Side-chain changes in a minibinder against a DAC domain-containing protein

The target is a DAC domain-containing protein from Planctomycetota, and the sequence used may be a single domain of it. The site spans several helices, strands and loops, and mixes nonpolar with charged side chains.

Target sequence: MAATKADATLLRFARAAATLAAGRDADALLLLLDDPAPWDDLLAIDPRPRIVVASSHDEVLAGAEKQGIATVRLKMAMADAAVNERLTQALLESVADELLKPGASVVAVYSAFDDELIDSLSEIRLTEHLGRLTARDLQRLETQVPLDTLKLVVDLAVEIGREGREGKPVGALFVVGDHRKVMQQSHAACFDFVKGYSRKERSLFDAKVREGIKEFAQLDGAFIVASDGVVEASCRIIDTAPVEITLTTGLGARHWAAAAITRNTHAVSVAVSQSSGTVRIFLNGEVVLRIEPLRRAMKWREFDSEPQPQPQKSATSGNPS

The binder has 63 residues, and meets the site with a helix followed by three strands and their loops.

Starting sequence: MFEAFKTFFVRLLILRLALDADRDDDDDDDYDYLVEDFNGDLFRFRNKGGEATLKRIRRRRRR

Backbone model:
Amino acid sequence: MAATKADATLLRFARAAATLAAGRDADALLLLLDDPAPWDDLLAIDPRPRIVVASSHDEVLAGAEKQGIATVRLKMAMADAAVNERLTQALLESVADELLKPGASVVAVYSAFDDELIDSLSEIRLTEHLGRLTARDLQRLETQVPLDTLKLVVDLAVEIGREGREGKPVGALFVVGDHRKVMQQSHAACFDFVKGYSRKERSLFDAKVREGIKEFAQLDGAFIVASDGVVEASCRIIDTAPVEITLTTGLGARHWAAAAITRNTHAVSVAVSQSSGTVRIFLNGEVVLRIEPLRRAMKWREFDSEPQPQPQKSATSGNPS
Amino acid sequence: MFEAFKTFFVRLLILRLALDADRDDDDDDDYDYLVEDFNGDLFRFRNKGGEATLKRIRRRRRR
Repeated sequence: MAATKADATLLRFARAAATLAAGRDADALLLLLDDPAPWDDLLAIDPRPRIVVASSHDEVLAGAEKQGIATVRLKMAMADAAVNERLTQALLESVADELLKPGASVVAVYSAFDDELIDSLSEIRLTEHLGRLTARDLQRLETQVPLDTLKLVVDLAVEIGREGREGKPVGALFVVGDHRKVMQQSHAACFDFVKGYSRKERSLFDAKVREGIKEFAQLDGAFIVASDGVVEASCRIIDTAPVEITLTTGLGARHWAAAAITRNTHAVSVAVSQSSGTVRIFLNGEVVLRIEPLRRAMKWREFDSEPQPQPQKSATSGNPS
Repeated sequence: MFEAFKTFFVRLLILRLALDADRDDDDDDDYDYLVEDFNGDLFRFRNKGGEATLKRIRRRRRR
């Protein structure tokens, strides 16, 4: 009886979502489910966009897969994570599994307020979704570094690592956020080429500023970037460097300073390796993300594509879950 | 917990990078990147002919 009421509620929202998706050019219906669903009734919906089922529960995923419905696995159950976190994970996994393109739109069906019944639907465009999540989630984080600001710095760092300057590799260090504390734990080299410009003239959101920064990336020291994307200082020497991280990983002094400053402040560091062009993102003294260019022949021989969801009897070393 | 926020933040950043890979740029070259997070999850960022993709990948087992 409870499952039958829950099924009727799900179907009501799914039918409304399908109508909306069909009229709005959405690429899929995204169903966030914690319980098995009436699959035959879902597949009978007309018009019916492609359905993607996201769940942390094996029996939900198995049920959908038996019907040929695309699935993505969530690491977080509904009771353990806010709906926005689960939606973001579902979207990332869908893109990573090539079920959706990065610019896709979906109509999502989920429970936002009652973990027993579906109660919500939303039209989501990935770009708009990230914009809204970033603003909301920053109120909950101690770092205070907007995602858009960090992305801008990471893109710049990747460009520096890829392009170099005059045929030579170039390293760089950006320290983003918590800039007053970062300034206190650093000191100036000879010249700060951004000093004296207005804040508008020092914003990384301006393409001319970004091009200027790439020209000056060859100089020693760090760029200090405020949370709003303004370059507050250039050519800064970070006063603290961890020893253990450098010795264990073989990373140089730049990366050592990058880790140390994020341990002592709420800043996020983005470092470009002069030797490899690899970009590393540091949070709280740790490398949390590594981005490196891949040469086709050498590095891809060490990796496989993610396997299709088919039985791989000889390739699996563990039991299916 | 800080581990949960770290995971969520990193996943947001990965998705944000993937969503802007097809923006208009004047010097858009084909590129191919390995992205690795702190848990060892691997992703390939690829831009071929102006079309950007993100795909989960795995290291080959040596045995």

Every structure and binding effect here comes from computation, not measurement. Each variant is made from the baseline, the best design up to that point, and compared with it.

Variant 1 changes F to R at position 5, and predicted affinity improves over the baseline. In the binder's helix, F5 lies against target R140 and L141, while R5 keeps only L141. A polar side chain may suit this partly charged spot better than a ring, though the contacts do not explain the gain. R5 is carried forward.

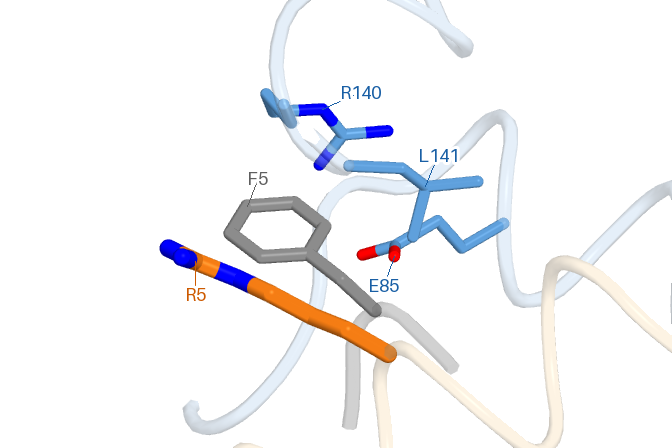
F to R at position 5 near target E85, R140 and L141, with the old side chain gray, the new one orange and target residues blue. Throughout, dashed lines are the polar contacts of just the one model drawn; the text counts only contacts that most of the models share.

With K to Y at position 6 and L to W at position 34, variant 2 is predicted to engage the target far worse than the baseline. On the helix, Y6 trades a salt bridge to target E286 and contact with V288 for a hydrogen bond to E142 and contact with L283. On the first strand, W34 keeps the backbone pairing with target E292 and reaches W300 and P309. The binder shifts, perhaps to fit the larger rings, but neither change can be blamed alone.

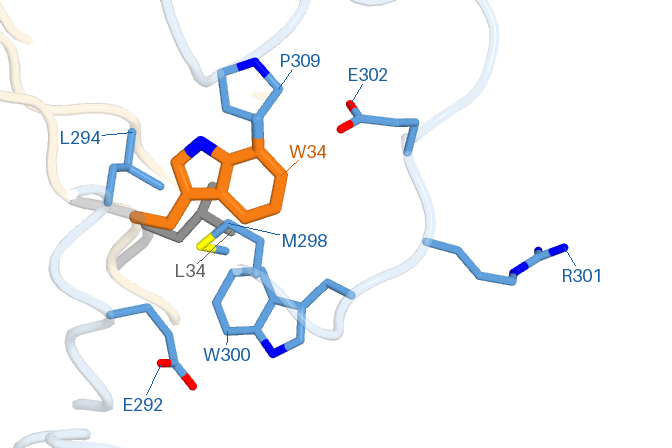
L to W at position 34, with target E292, L294, W300 and P309.

Variant 3, K to A at position 6, probably leaves the binder holding the target less tightly, according to the model. Alanine is short and uncharged, and loses both the salt bridge to target E286 and the packing against V288. This suggests that lysine's charge, reach or both are useful, and that their loss contributes to the result of variant 2.

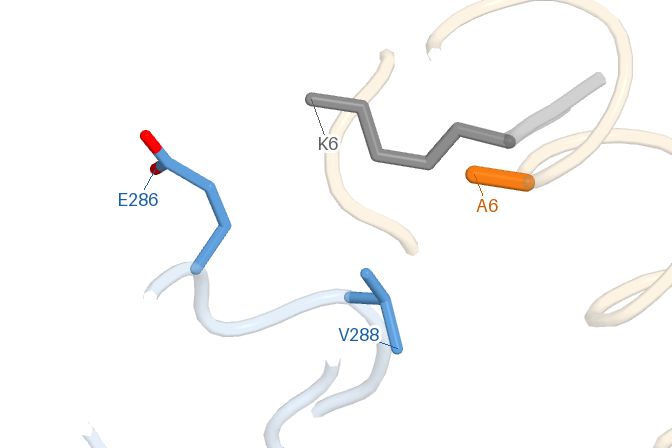
K to A at position 6, beside target E286 and V288.

Variant 4 combines R to K at position 44 with L to A at position 54, and computed affinity falls far below the baseline. Beforehand, R44 on the second strand touches target L294, and L54 on the third touches target V95. The altered binder cannot be placed reliably on the target, so there are no new contacts to interpret.

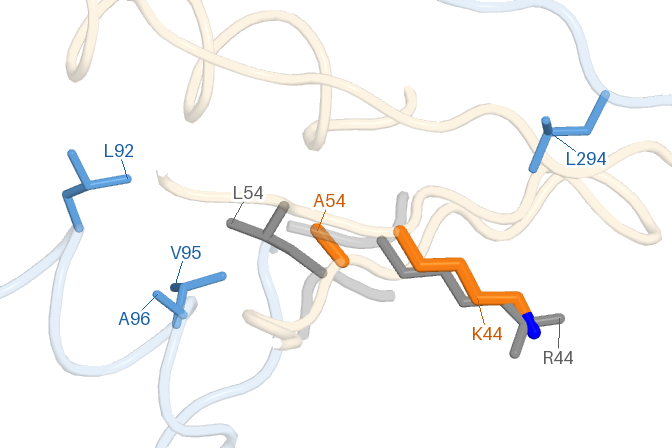
L to A at position 54 and R to K at position 44, with target L92, V95, A96 and L294.

With T to H at position 7 and F to M at position 38, variant 5 engages the modelled target about as well as the baseline, and is not kept. Helix residue T7 only grazes target K75, and H7 finds no lasting partner. In the loop, M38 preserves both the backbone hydrogen bond and the packing with target V288, so an aromatic ring seems unnecessary there.

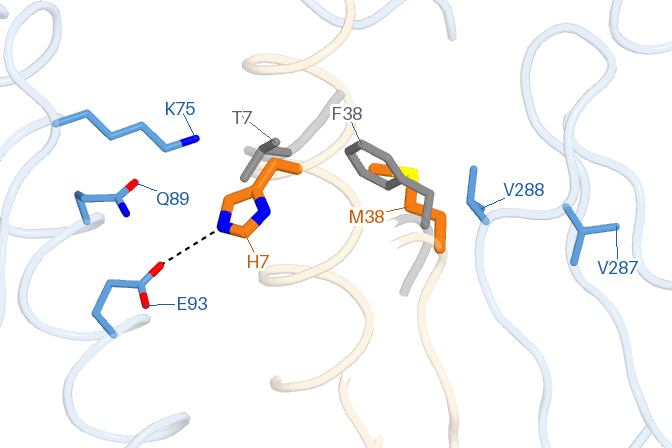
F to M at position 38 and T to H at position 7, with target K75, V287 and V288.

Variant 6, R to E at position 5, is expected to leave binding about as tight as before. R5 rests on target L141, whereas E5 just brushes R140 and L141. Since reversing the charge matters so little, the gain in variant 1 probably does not depend on a positive charge. R5 stays.

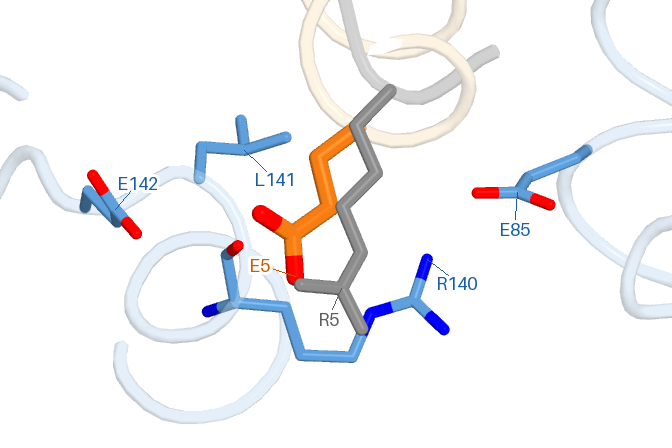
R to E at position 5, near target E85, R140, L141 and E142.

Variant 7 carries R to W at position 16 and R to L at position 56, and predicted affinity declines from the baseline. On the helix, W16 still meets target L147 and K151 but loses L130 and the salt bridge to D148. On the third strand, L56 still touches target A96 but loses the backbone hydrogen bond to it and the salt bridges to E93 and D97. The binder shifts and its R59 takes over those two acids, apparently without making up for the combined losses.

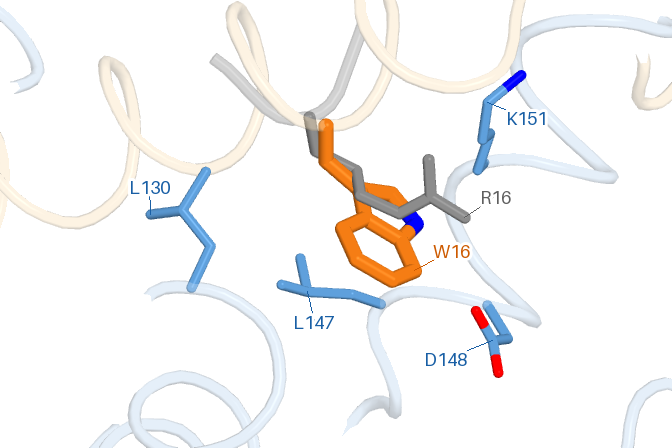
R to W at position 16, among target L130, L147, D148 and K151.

With T to W at position 7 and L to Y at position 12, variant 8 is predicted to engage the target about as well as the baseline. W7 spreads over target K75, Q89, L92 and E93, where threonine hardly reaches. Y12 keeps target L147 and adds L130 and T134. The helix accommodates both rings, but losses elsewhere, such as binder R16 leaving target L130, may offset the added packing. Neither change is kept.

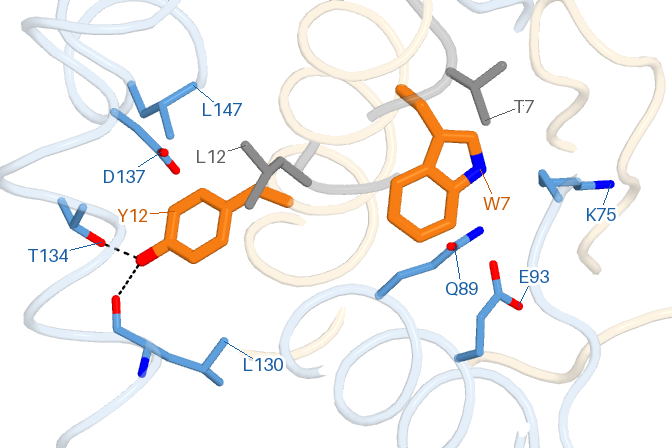
L to Y at position 12 and T to W at position 7, with target K75, Q89, E93, L130, T134 and L147.

Variant 9, L to M at position 17 and D to Y at position 22, is predicted to leave the binder holding more tightly. Both sit late in the helix. M17 keeps target K151 and exchanges V154 for I291. D22 has no stable partner, while Y22 lies on the target loop at P102 and G103, a plausible resting place for a flat ring. Binder D20 also gains a salt bridge to target K151. The credit cannot be divided, and both changes enter the baseline.

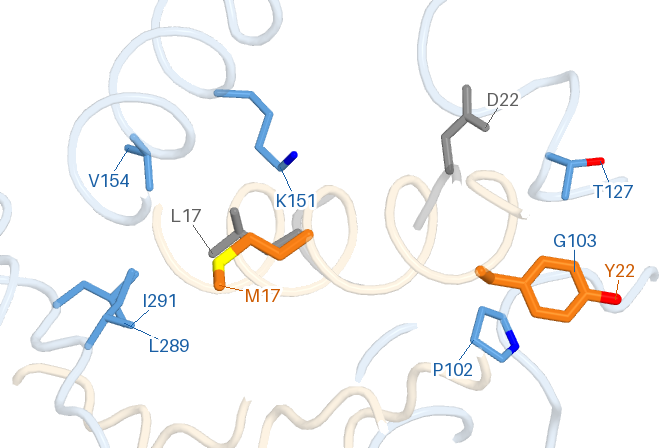
L to M at position 17 and D to Y at position 22, with target P102, G103, K151, V154 and I291.

Variant 10 changes L to D at position 15, and computed affinity drops sharply from the baseline. From the middle of the helix, L15 packs against target L92 and L130. D15 touches target P102 instead, the binder moves, and its F8 loses target T88 and D137. The likely cause is the cost of burying a negative charge between leucines.

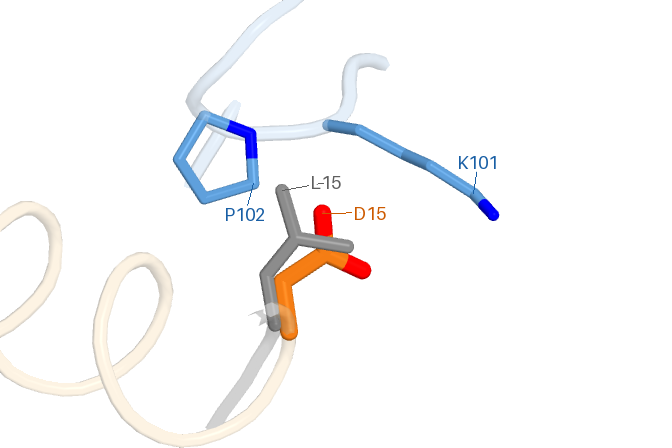
L to D at position 15 near target K101 and P102, with the old binder overlaid on the new pose.

With L to H at position 15, variant 11 engages the target about as well as the baseline in the model. H15 gives up target L130 but lies against L92, V95 and A96, and hydrogen bonds to the backbone of L92. Unlike aspartate, histidine is often neutral and offers a ring for packing, which may be why it is tolerated. L15 remains.

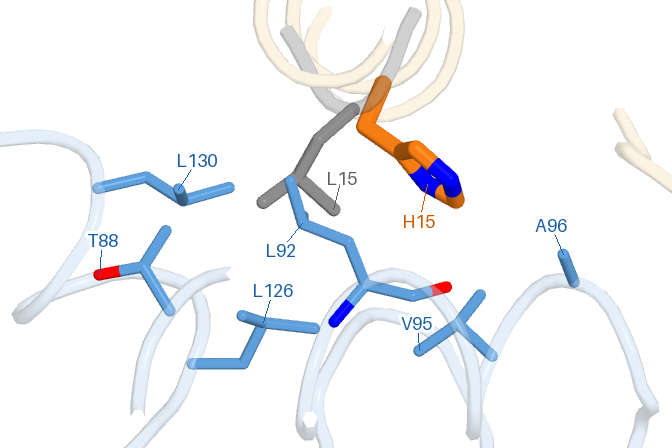
L to H at position 15, among target L92, V95, A96 and L130.

Variant 12, R to T at position 11 and R to K at position 16, is expected to tighten binding. Helix residue R11 forms a salt bridge with target E93 but also sits near the positive K75. T11 gives up both the attraction and the repulsion, and fits against target T88, Q89 and L92. K16 retains the salt bridge to target D148 and adds packing with L130 and D148. Relief of repulsion or a closer fit could each contribute, and the changes are carried forward together.

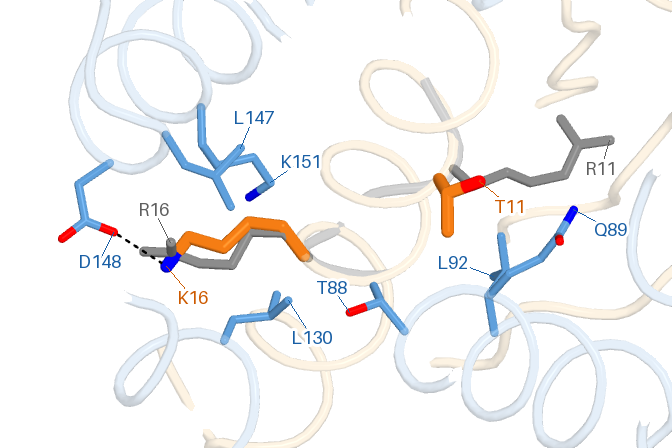
R to K at position 16 and R to T at position 11, with target T88, Q89, L92, L130 and D148.

Variant 13 changes K to F at position 16, and predicted affinity declines from the baseline. F16 touches the same target residues, L130, L147, D148 and K151, but cannot form the salt bridge to D148. This single change points to the value of a positive charge here, and agrees with the result for tryptophan in variant 7.

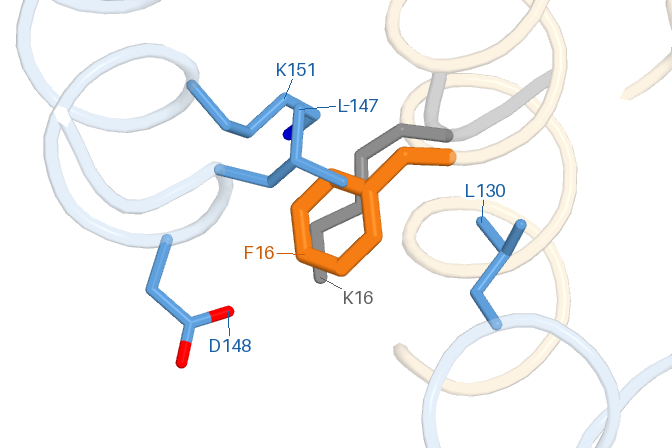
K to F at position 16, among target L130, L147, D148 and K151.

With R to E at position 23 and Y to F at position 31, variant 14 is modelled to engage the target about as well as the baseline. At the helix end, R23 hydrogen bonds to the backbone of target T127, and E23 simply rests against that residue. On the first strand, Y31 skims target R162, and F31 has no persistent contact. Neither original interaction appears essential, and the baseline stands.

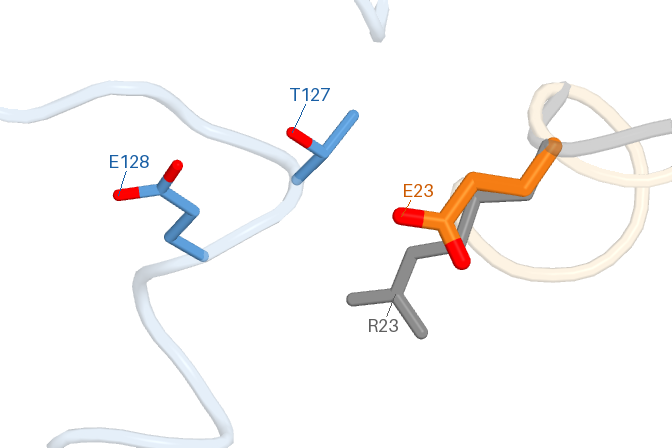
R to E at position 23, beside target T127 and E128.

Variant 15, V to W at position 10 and R to N at position 58, is predicted to leave the binder holding far less tightly. Helix residue V10 sits on target V288, whereas W10 meets target K75 and L92 instead, and binder A4 and R5 lose target R140 and L141, respectively. Loop position 58 has no regular partner before or after. Excess bulk at position 10 is therefore the likelier cause, although it is not tested alone.

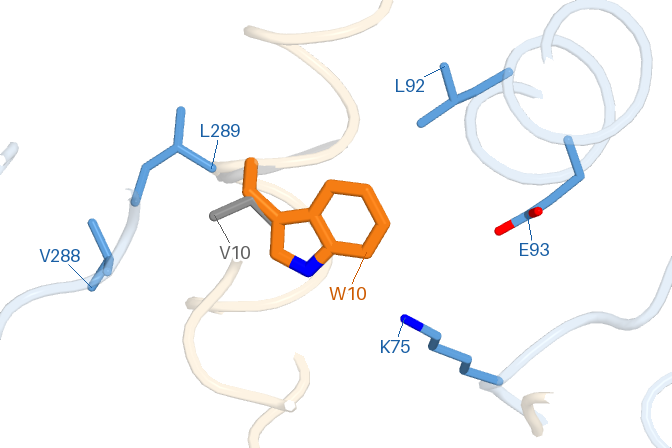
V to W at position 10, with target K75, L92, V288 and L289.

Variant 16 combines L to Q at position 12 with F to Y at position 43, and computed affinity shows no real departure from the baseline. On the helix, Q12 keeps target L147 but loses L138 and L141. On the second strand, Y43 keeps target A96 and adds a hydrogen bond to E93. The effects may cancel or may both be small, and neither change is kept.

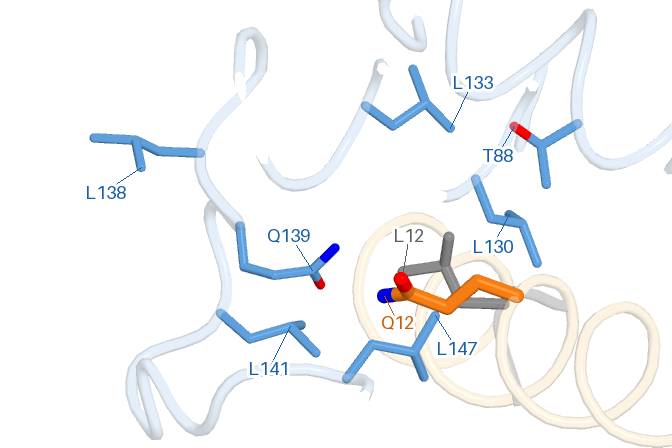
L to Q at position 12, among target L130, L138, L141 and L147.

With Y to F at position 31 and A to V at position 52, variant 17 is predicted to engage the target about as well as the baseline. F31 again loses a faint contact with target R162. On the third strand, V52 only just reaches target P102, where alanine has no steady partner. Both positions seem peripheral, and the baseline is unchanged.

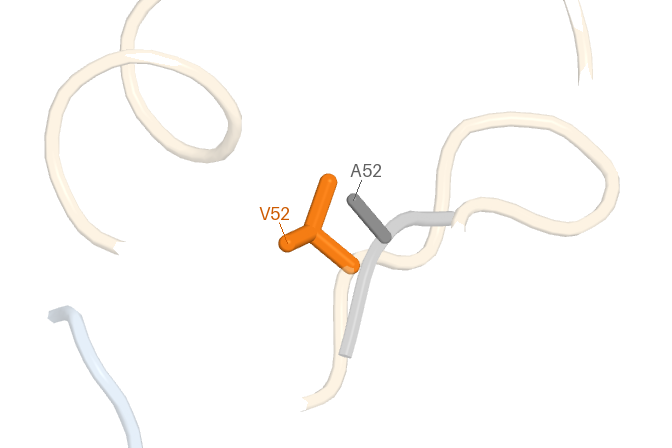
A to V at position 52, with no target residue near enough to draw.

The best design overall is variant 12, predicted to bind far better than the start, with a confidently modelled interface. It carries F to R at position 5, R to T at position 11, R to K at position 16, L to M at position 17 and D to Y at position 22.

Final sequence: MFEARKTFFVTLLILKMALDAYRDDDDDDDYDYLVEDFNGDLFRFRNKGGEATLKRIRRRRRR

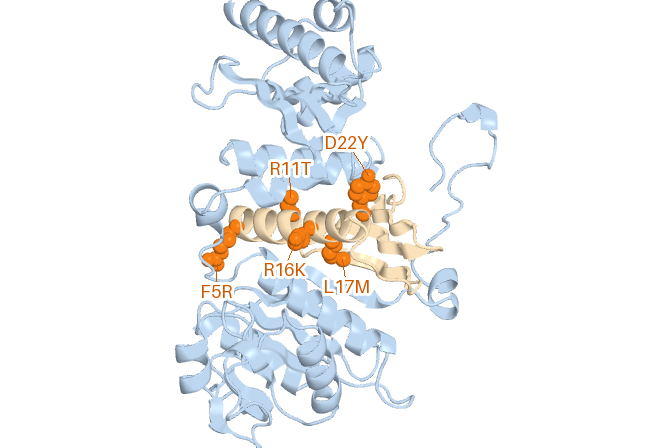
The final complex, with the target pale blue, the binder pale orange and side chains that differ from the start as orange spheres.

For this target, the predictions favor a helix that lays F8, F9, V10, L13, I14, L15 and L19 against largely nonpolar surface. Beside it, binder D32, L34, E36 and F38 pair through their backbones with the target stretch from V288 to L294. Most of these positions are never varied, so their roles are read from the modelled structure. Around this core, the predictions favor positive side chains facing target acids: K6 at target E286, K16 at target D148 and, less certainly, R56 at target E93 and D97.

They also favor a charged residue of either sign over phenylalanine at position 5, and leucine or histidine at 15. Threonine at 11, methionine at 17 and tyrosine at 22 are supported only as members of paired changes. Positions 7, 12, 23, 31, 38, 43 and 52 tolerate the combinations tried without a predicted gain. The changes to avoid, on these predictions, are aspartate at 15, loss of the positive charge at 6 or 16, probably a bulky ring at 10, and lysine at 44 together with alanine at 54.